Client: The target is a DUF4286 family protein from Bacteroidota.

Target sequence: MIIYNVTVKIDNSVHDEWLEWMKEVHIPDVMATGLFIDSKICKVVVDDDDGGTYSIQYTANSMDDYNKYQKEFAAKLQEEHTTKYKDKFVAFRTIMVVSKEFKL

Starting nanobody sequence: QGQLVESGGGLVQPGGSLRLSCADAGSLISSYGSAWYRQAPGKERELVARINKFGLITYADFVKGRFTISRDNAKSTLYLQMNSLKPEDTAMYYCARDNPEPGGPADYWGQGTRVTVSA

Predicted structure:
């Protein structure tokens, strides 16, 4: 199991429209690739955040599925976001391997 | 940019079918993602179905296999085949095209076509 995490700090001036677009368009487009089995978008709770910081997590079954996403889709999807919200966000990406999952 | 014109709405009995069409005079429907949205009175607009720039398709959960989105790139036309219609499907249906720039959502969908499902 791989978690592809994208942390985005979005400028307050576009926050509401960006969040709606993320939920209705961008995240669904990533999921439609079939390379991720689930996703969450979470507001990161931080003090003194004058816009919003969000974690978007995508779960892939394997590193091969993640690598295929990076090879075939990632550049175009990232360019779409960057073009639409130029100079209104910063993003940080973390690739994580699930070591163990615990459930009640 | 461009004009999106929806058609194919009407009055239909529960369990019936309709096919919605959306013509894109700007011929950009194949270059960007395209979608059908709906808005019932007193409700927010909600996504029904989407086909993205890769040709990959997403449906809202309430669709449950009843609707099929398709695109004819040669005719610059987006379709929504609606089967097994229910009264809760009654709404104004809008065709939309993705906007690569911030703002201006009114330029991304047409006037809408009304679908009424009643006995």
């Amino acid at each position: 199991m791989i978690i592809y995490n994208v942390t985005v700090k979005i400028d307050n001036s576009v926050h509401d429209e960006w969040l709606e677009w993320m939920k209705e368009v961008h995240i669904p487009d990533v999921m439609a690739t079939g390379l991720f089995i689930d996703s969450k978008i979470c507001k990161v709770v931080v003090d003194d955040d004058d816009g919003g910081t969000y974690s978007i997590q995508y779960t892939a079954n394997s590193m091969d599925d993640y690598n295929k996403y990076q090879k075939e889709f990632a550049a175009k999807l990232q360019e779409e976001h960057t073009t639409k919200y130029k100079d209104k966000f910063v993003a940080f990406r973390t690739i994580m391997v699930v070591s163990k999952e615990f459930k009640l | 940019q461009g004009q999106l014109v929806e058609s194919g709405g009407g009055l239909v009995q529960p369990g019936g079918s309709l096919r919605l069409s959306c013509a894109d005079a700007g011929s950009l429907i194949s270059s960007y993602g395209s979608a059908w949205y709906r808005q019932a009175p007193g409700k927010e607009r909600e996504l029904v179905a989407r086909i993205n720039k890769f040709g990959l398709i997403t449906y809202a959960d309430f669709v449950k296999g009843r609707f099929t989105i398709s695109r004819d790139n040669a005719k610059s036309t987006l379709y929504l085949q609606m089967n097994s219609l229910k009264p809760e499907d009654t709404a104004m249906y809008y065709c939309a095209r993705d906007n690569p720039e911030p703002g201006g959502p009114a330029d991304y969908w047409g006037q809408g076509t009304r679908v009424t499902v009643s006995a």

Consultant: All the structures and binding outcomes here are computed predictions, not experimental measurements.

Client: Is predicted binding preserved, improved, or reduced following G103->Y in the binder's CDR3? What does the glycine touch?

Consultant: The starting design has no reliable placement on the target, so I can't assign it any contacts. Predicted binding is reduced. The tyrosine variant has no reliable placement either, leaving the drop unexplained. The starting design remains the template, the best so far, on which each variant is built.

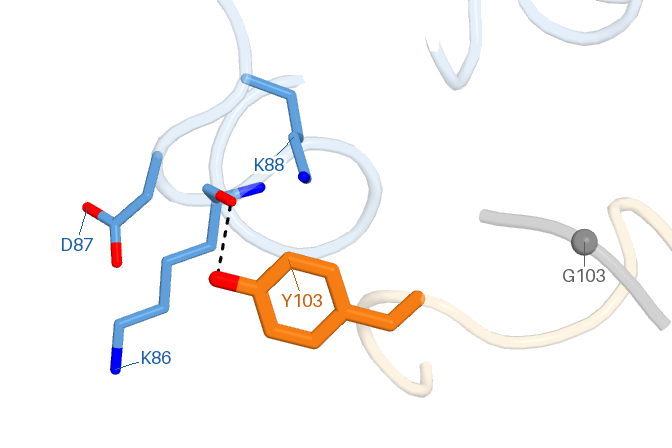
G103->Y near target K86, D87 and K88, with the old binder overlaid on the new pose, the old side chain gray, the new one orange and target residues blue. Each close-up shows one of several predicted models, with close polar atoms joined by dashes; only those that persist from model to model count as bonds in the text.

Client: What's the binding outcome of R50->H in CDR2 with N99->D in CDR3, where neither original residue has a known partner?

Consultant: A predicted reduction. The pair makes the binder more negative, but without a trustworthy pose I can't tie that to the result. Neither mutation is kept.

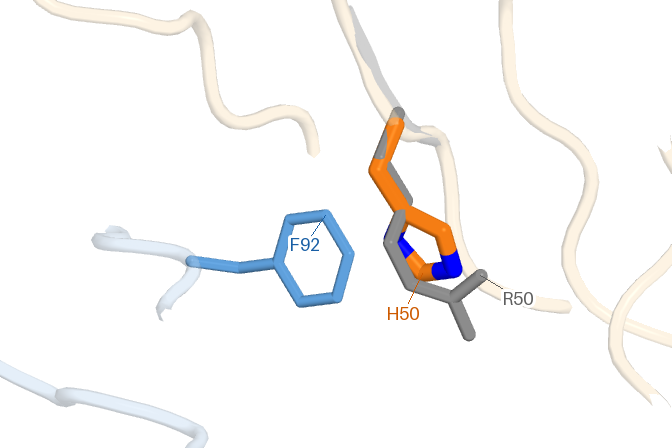
R50->H near target F92, with the old binder overlaid on the new pose.

Client: What verdict would you give R50->E alone, reversing that same arginine's charge?

Consultant: Unfavourable; predicted binding goes down. The placement is still uncertain, so no particular contact accounts for it. The template keeps R50.

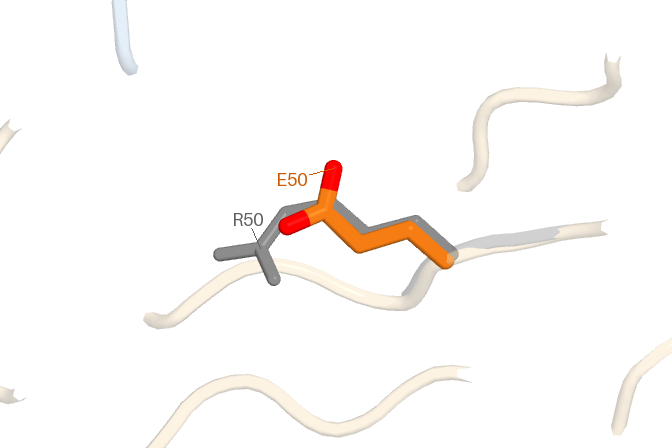
R50->E, with the old binder overlaid on the new pose and no target residue close enough to draw.

Client: Rate N52->Y in CDR2 with E101->K in CDR3, two more positions without assigned contacts: helps, hurts, or neutral?

Consultant: Hurts, by the prediction. Adding an aromatic ring and reversing a charge yields no settled pose, and their effects can't be separated.

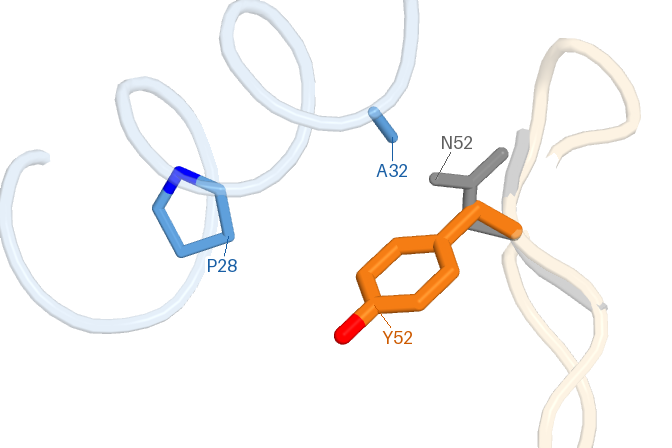
N52->Y near target P28 and A32, with the old binder overlaid on the new pose.

Client: Suppose P100->W and P102->W replace two CDR3 prolines, whose partners are also unknown. What happens to binding?

Consultant: It is expected to weaken. Removing prolines may loosen the loop, though that is only a guess without a dependable structure. Both prolines stay.

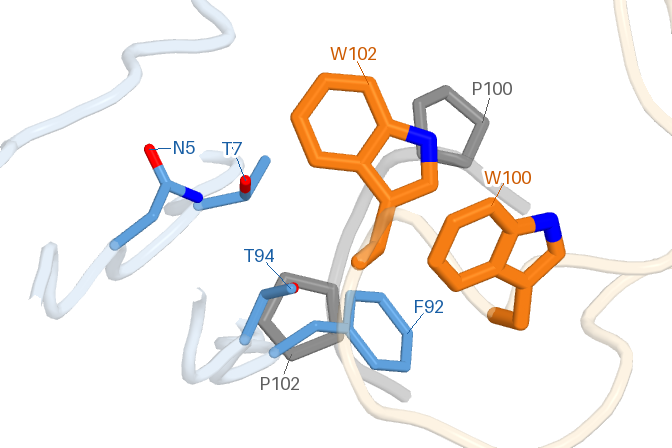
P100->W and P102->W near target N5, T7, F92 and T94, with the old binder overlaid on the new pose.

Client: CDR3 residues A106 and D107 have no defined contacts either. Is the variant with A106->I and D107->F worth pursuing for binding?

Consultant: Yes, it is predicted to bind far better, and it becomes the template. The binder now has a defined pose on a helical surface. Its I106 rests against target E20, W21 and E24, and its F107 against target E24 and V25.

The larger hydrophobic side chains probably cover the tryptophan, the valine and the carbon stems of the glutamates. Removing an aspartate may also relieve repulsion from this acidic patch. The mutations arrive together, so the credit belongs to the pair.

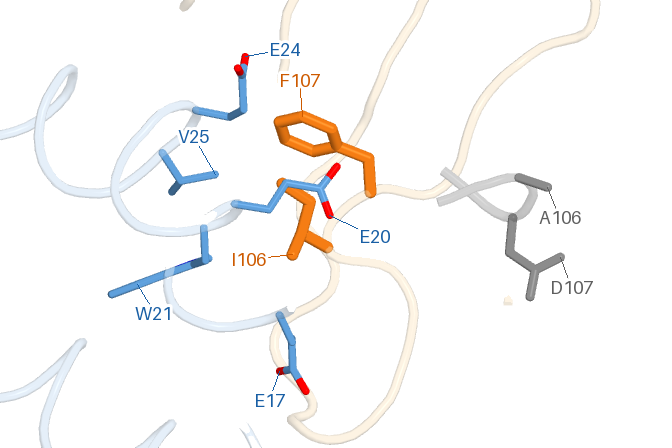
A106->I and D107->F near target E17, E20, W21, E24 and V25, with the old binder overlaid on the new pose.

Client: In this template, CDR2's L56 nestles against target A32, T33 and F73, while CDR3's G104 grazes target E17. Is binding preserved, improved, or reduced following L56->F with G104->F?

Consultant: Reduced, in the prediction, so both are dropped. Each phenylalanine keeps its predecessor's partners, while binder P102 loses its packing against target K84. The rings seem to add bulk without finding anything new, though either could be responsible.

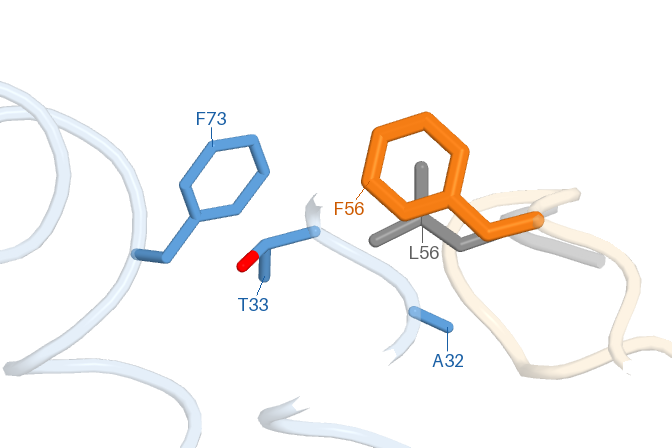
L56->F beside target A32, T33 and F73.

Client: Binder G103 makes a backbone hydrogen bond to target E17. What's the binding outcome of G103->H?

Consultant: No meaningful shift is predicted, and the template keeps glycine. Histidine makes the same bond, presumably because it needs no particular side chain. Binder P102 again parts from target K84, suggesting that this contact matters little by itself.

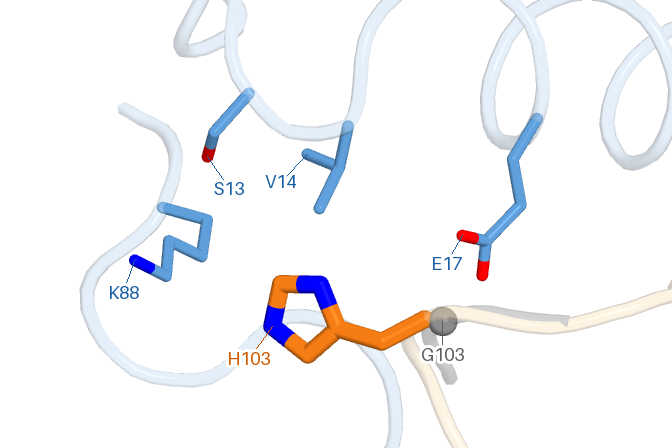
G103->H with target S13, V14, E17 and K88.

Client: F54 in CDR2 lies against target K76 and L77. What verdict would you give F54->M?

Consultant: Neutral; computed binding is flat. Methionine keeps both partners and also reaches target F73, while binder P102 loses touch with target K84. A flexible hydrophobic chain can apparently stand in for the ring, but with no gain, F54 stays.

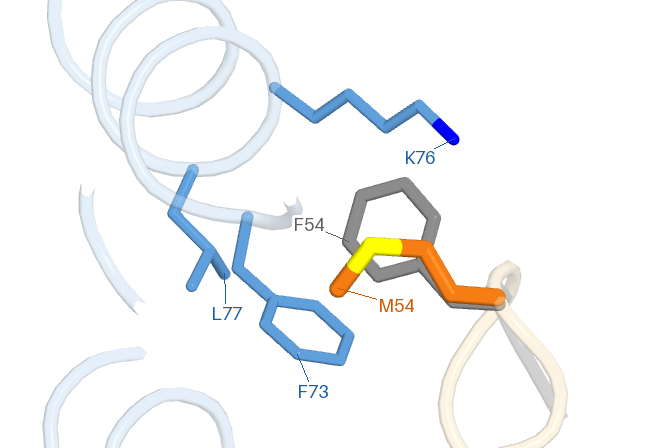
F54->M beside target F73, K76 and L77.

Client: Neither L28 in CDR1 nor G55 in CDR2 touches the target consistently. Rate L28->E with G55->D: helps, hurts, or neutral?

Consultant: Helps, according to the prediction, and both enter the template. Neither new residue makes a lasting contact, so the interface doesn't explain the gain. An effect on loop shape is possible, but I can't say which mutation matters.

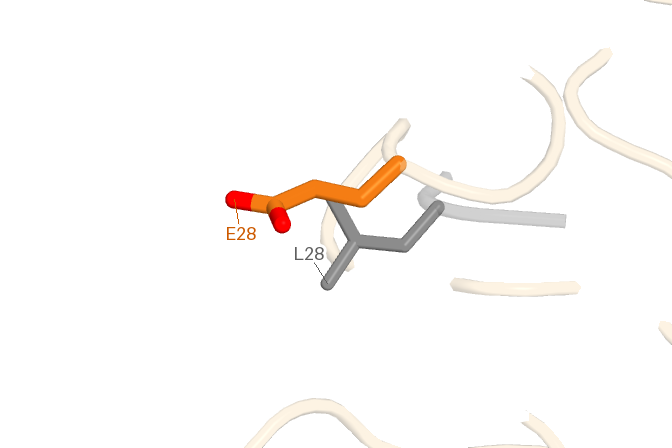
L28->E, with no target residue close enough to draw.

Client: Binder R50 leans on target V25 and forms a salt bridge with target D29. Suppose R50->N is introduced. What happens to binding?

Consultant: It is expected to weaken sharply. Asparagine only brushes D29, and the binder's framework residue Y37 loses its hydrogen bond to target E24. A short, neutral side chain probably lacks both the reach and the charge that suit this acidic site. R50 stays.

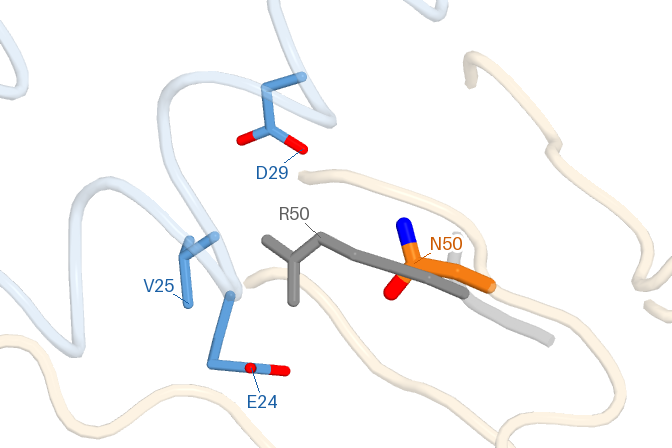
R50->N with target E24, V25 and D29.

Client: Binder E101 makes a backbone hydrogen bond to target K84, and binder I106 sits on target E20, W21 and E24. Is the variant with E101->Q and I106->H worth pursuing?

Consultant: No, it is predicted to bind worse. Glutamine preserves the backbone bond. Histidine lies against target E17, E20 and W21 and hydrogen-bonds to E17's backbone, while binder F54 gains contact with target F73.

However, the binder loses the hydrogen bonds from Y37 to target E24 and from G103 to target E17, plus R50's packing against target V25. The polar ring may pull the loop out of its seat, though the histidine's effect isn't isolated.

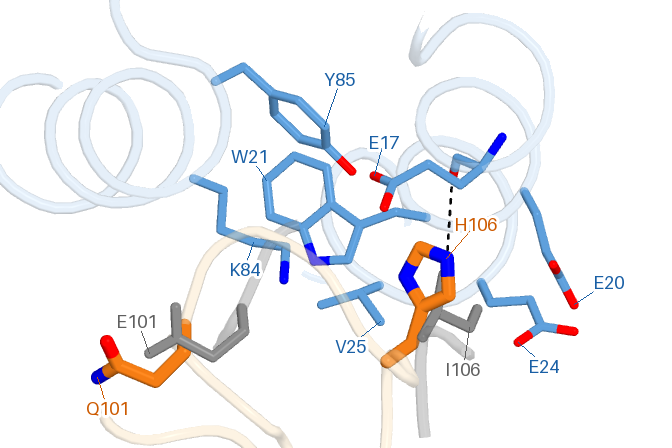
I106->H and E101->Q with target E17, E20, W21, E24, V25, K84 and Y85.

Client: Binder N52 both presses against target D29 and hydrogen-bonds to it. Is binding preserved, improved, or reduced following N52->S?

Consultant: Improved, in the prediction, so S52 joins the template. Serine gives up the hydrogen bond and hardly reaches D29, but binder D98 no longer sits close to that same negative charge. The smaller residue may let the loops settle with less crowding or repulsion, which could outweigh a hydrogen bond.

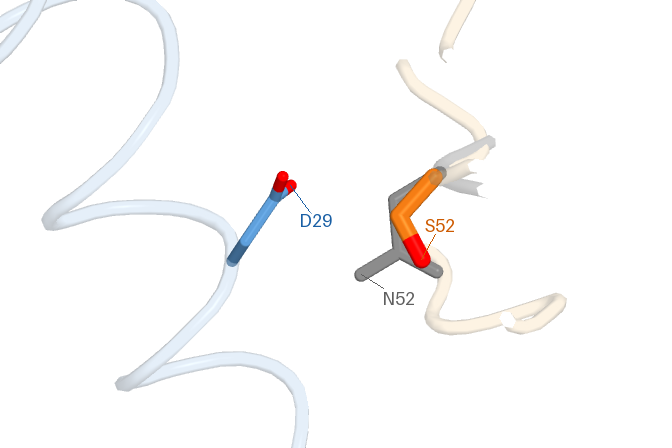
N52->S beside target D29.

Client: What's the binding outcome of G104->A, where the binder's glycine just skims target E17?

Consultant: No meaningful shift in computed binding. Alanine makes the same glancing contact, so its methyl group seems to fit without contributing. The template keeps G104.

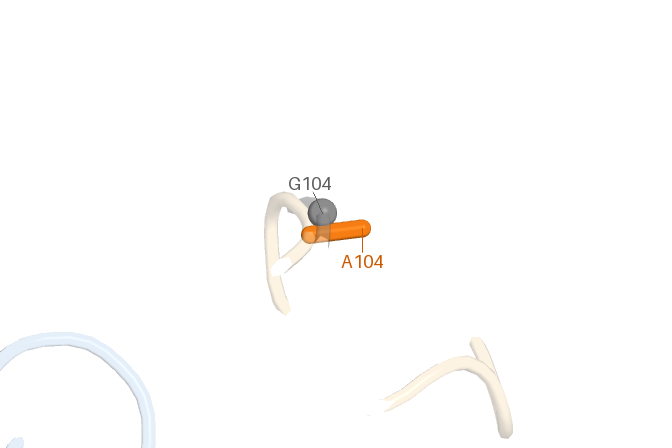
G104->A, with no target residue near enough to show.

Client: In CDR2, S52 lightly touches target D29, and T58 grazes target P28 and A32. What verdict would you give S52->H with T58->Y?

Consultant: Strongly unfavourable; predicted binding goes far down. Histidine still only brushes D29, and tyrosine finds no steady partner. The pose shifts, and binder F54 loses its packing against target E80. One or both rings may be too bulky, and neither is kept.

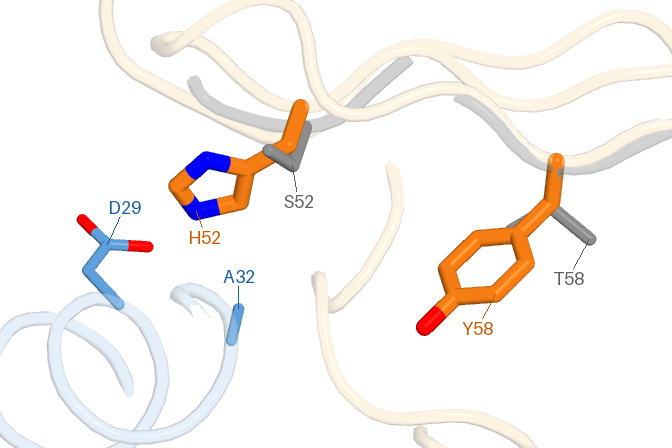
S52->H and T58->Y near target D29 and A32, with the old binder overlaid on the new pose.

Client: Binder R50 still contacts target V25 and pairs with target D29. Rate R50->W: helps, hurts, or neutral?

Consultant: Hurts badly, by the prediction. The binder can no longer be placed with confidence. Tryptophan is large but cannot form a salt bridge. Together with the asparagine result, this suggests that the site favors a positive charge on a long, flexible chain.

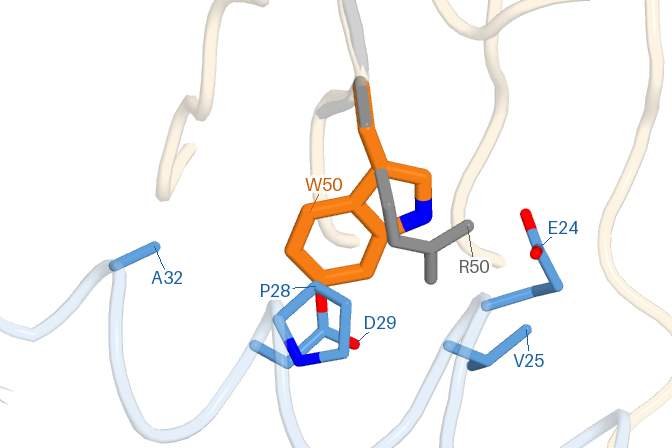
R50->W near target E24, V25, P28, D29 and A32, with the variant overlaid on the earlier design's pose.

Client: Binder L56 rests on target A32, T33 and F73, while binder P100 scarcely meets target K84. Suppose L56->E and P100->N are introduced. What happens to binding?

Consultant: It is expected to weaken greatly, and no reliable pose remains. Glutamate would bring a charge onto a largely nonpolar patch, and losing proline could loosen CDR3. Either or both may be the cause, and the template is unchanged.

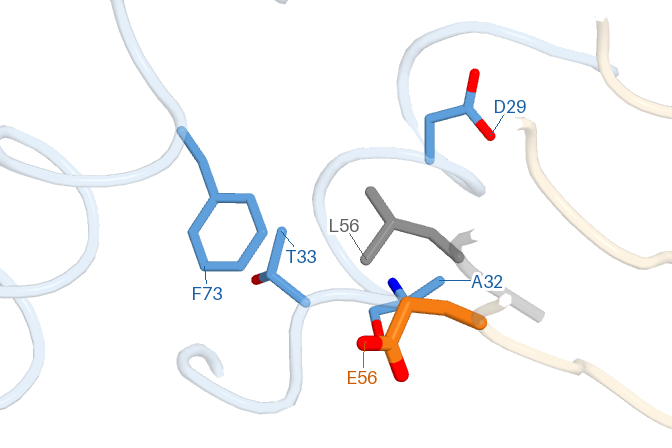
L56->E with target D29, A32, T33 and F73.

Client: Binder S52 grazes target D29, and binder F107 covers target E24 and V25. Is the variant restoring the original residues, S52->N and F107->D, worth pursuing?

Consultant: No, it is predicted to bind far worse. Asparagine regains its packing and hydrogen bond with D29, but aspartate holds no steady contact. Binder Y37 loses its bond to target E24, and binder F54 comes away from target E80.

Earlier templates tolerate N52 at a more moderate cost, so I suspect that much of this loss comes from replacing the ring with a negative charge beside target E24. That mutation isn't seen alone, however.

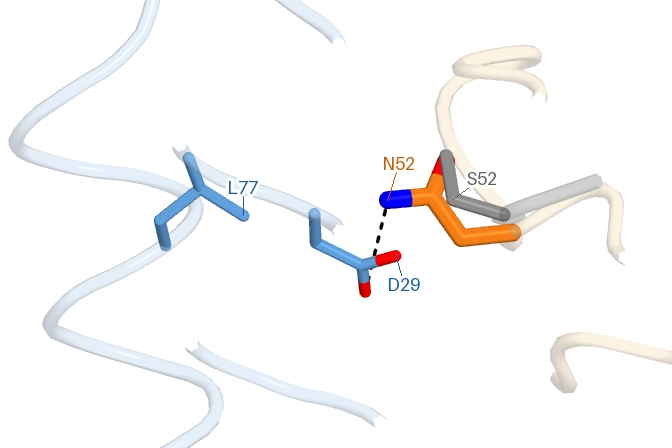
S52->N with target D29 and L77.

Client: Binder P100 has only that faint contact with target K84. Is binding preserved, improved, or reduced following P100->Y alone?

Consultant: Greatly reduced, in the prediction. Tyrosine merely skims target E80 and K84, so the contacts don't explain such a large drop. Proline may hold CDR3 in a shape that presents the neighbouring backbone to the target.

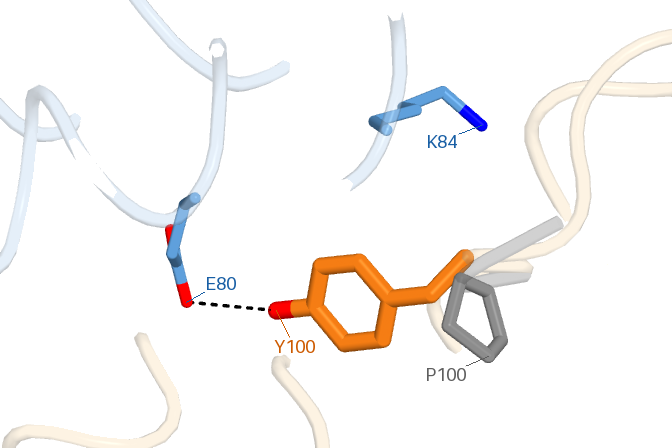
P100->Y beside target E80 and K84.

Client: Which design comes out best overall?

Consultant: The template carrying L28->E, N52->S, G55->D, A106->I and D107->F. It is predicted to bind far better than the start, with a confidently modelled interface.

Final sequence: QGQLVESGGGLVQPGGSLRLSCADAGSEISSYGSAWYRQAPGKERELVARISKFDLITYADFVKGRFTISRDNAKSTLYLQMNSLKPEDTAMYYCARDNPEPGGPIFYWGQGTRVTVSA

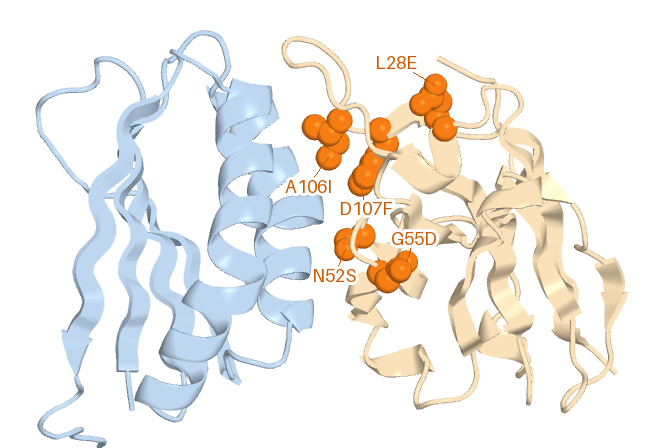
The whole final complex, with the target pale blue, the binder pale orange and side chains that differ from the start as orange spheres.

Client: What does this target want from a binder?

Consultant: The predictions favor hydrophobic side chains at binder positions 106 and 107, with isoleucine and phenylalanine covering target E20, W21, E24 and V25. They favor more nonpolar packing from CDR2: L56 against target A32, T33 and F73, and F54 against target K76, L77 and E80. Methionine does about as well at 54.

The acidic surface appears to suit well-placed positive charges, above all binder R50 paired with target D29, with a small serine nearby at binder position 52. Binder K53 also forms a salt bridge with target E80, and binder Y37 hydrogen-bonds to target E24, though no variant changes either.

CDR3's shape probably matters too. Its N99 and E101 make backbone hydrogen bonds to target K84, its G103 makes one to target E17, and its P102 rests on target Y85. The predictions favor keeping binder P100, and the E28 and D55 pair, despite little or no direct contact.

They argue against replacing R50 and, on the less certain evidence of paired mutations, against polar or acidic residues at binder positions 56, 106 and 107, or bulky rings at 52, 56, 58 and 104.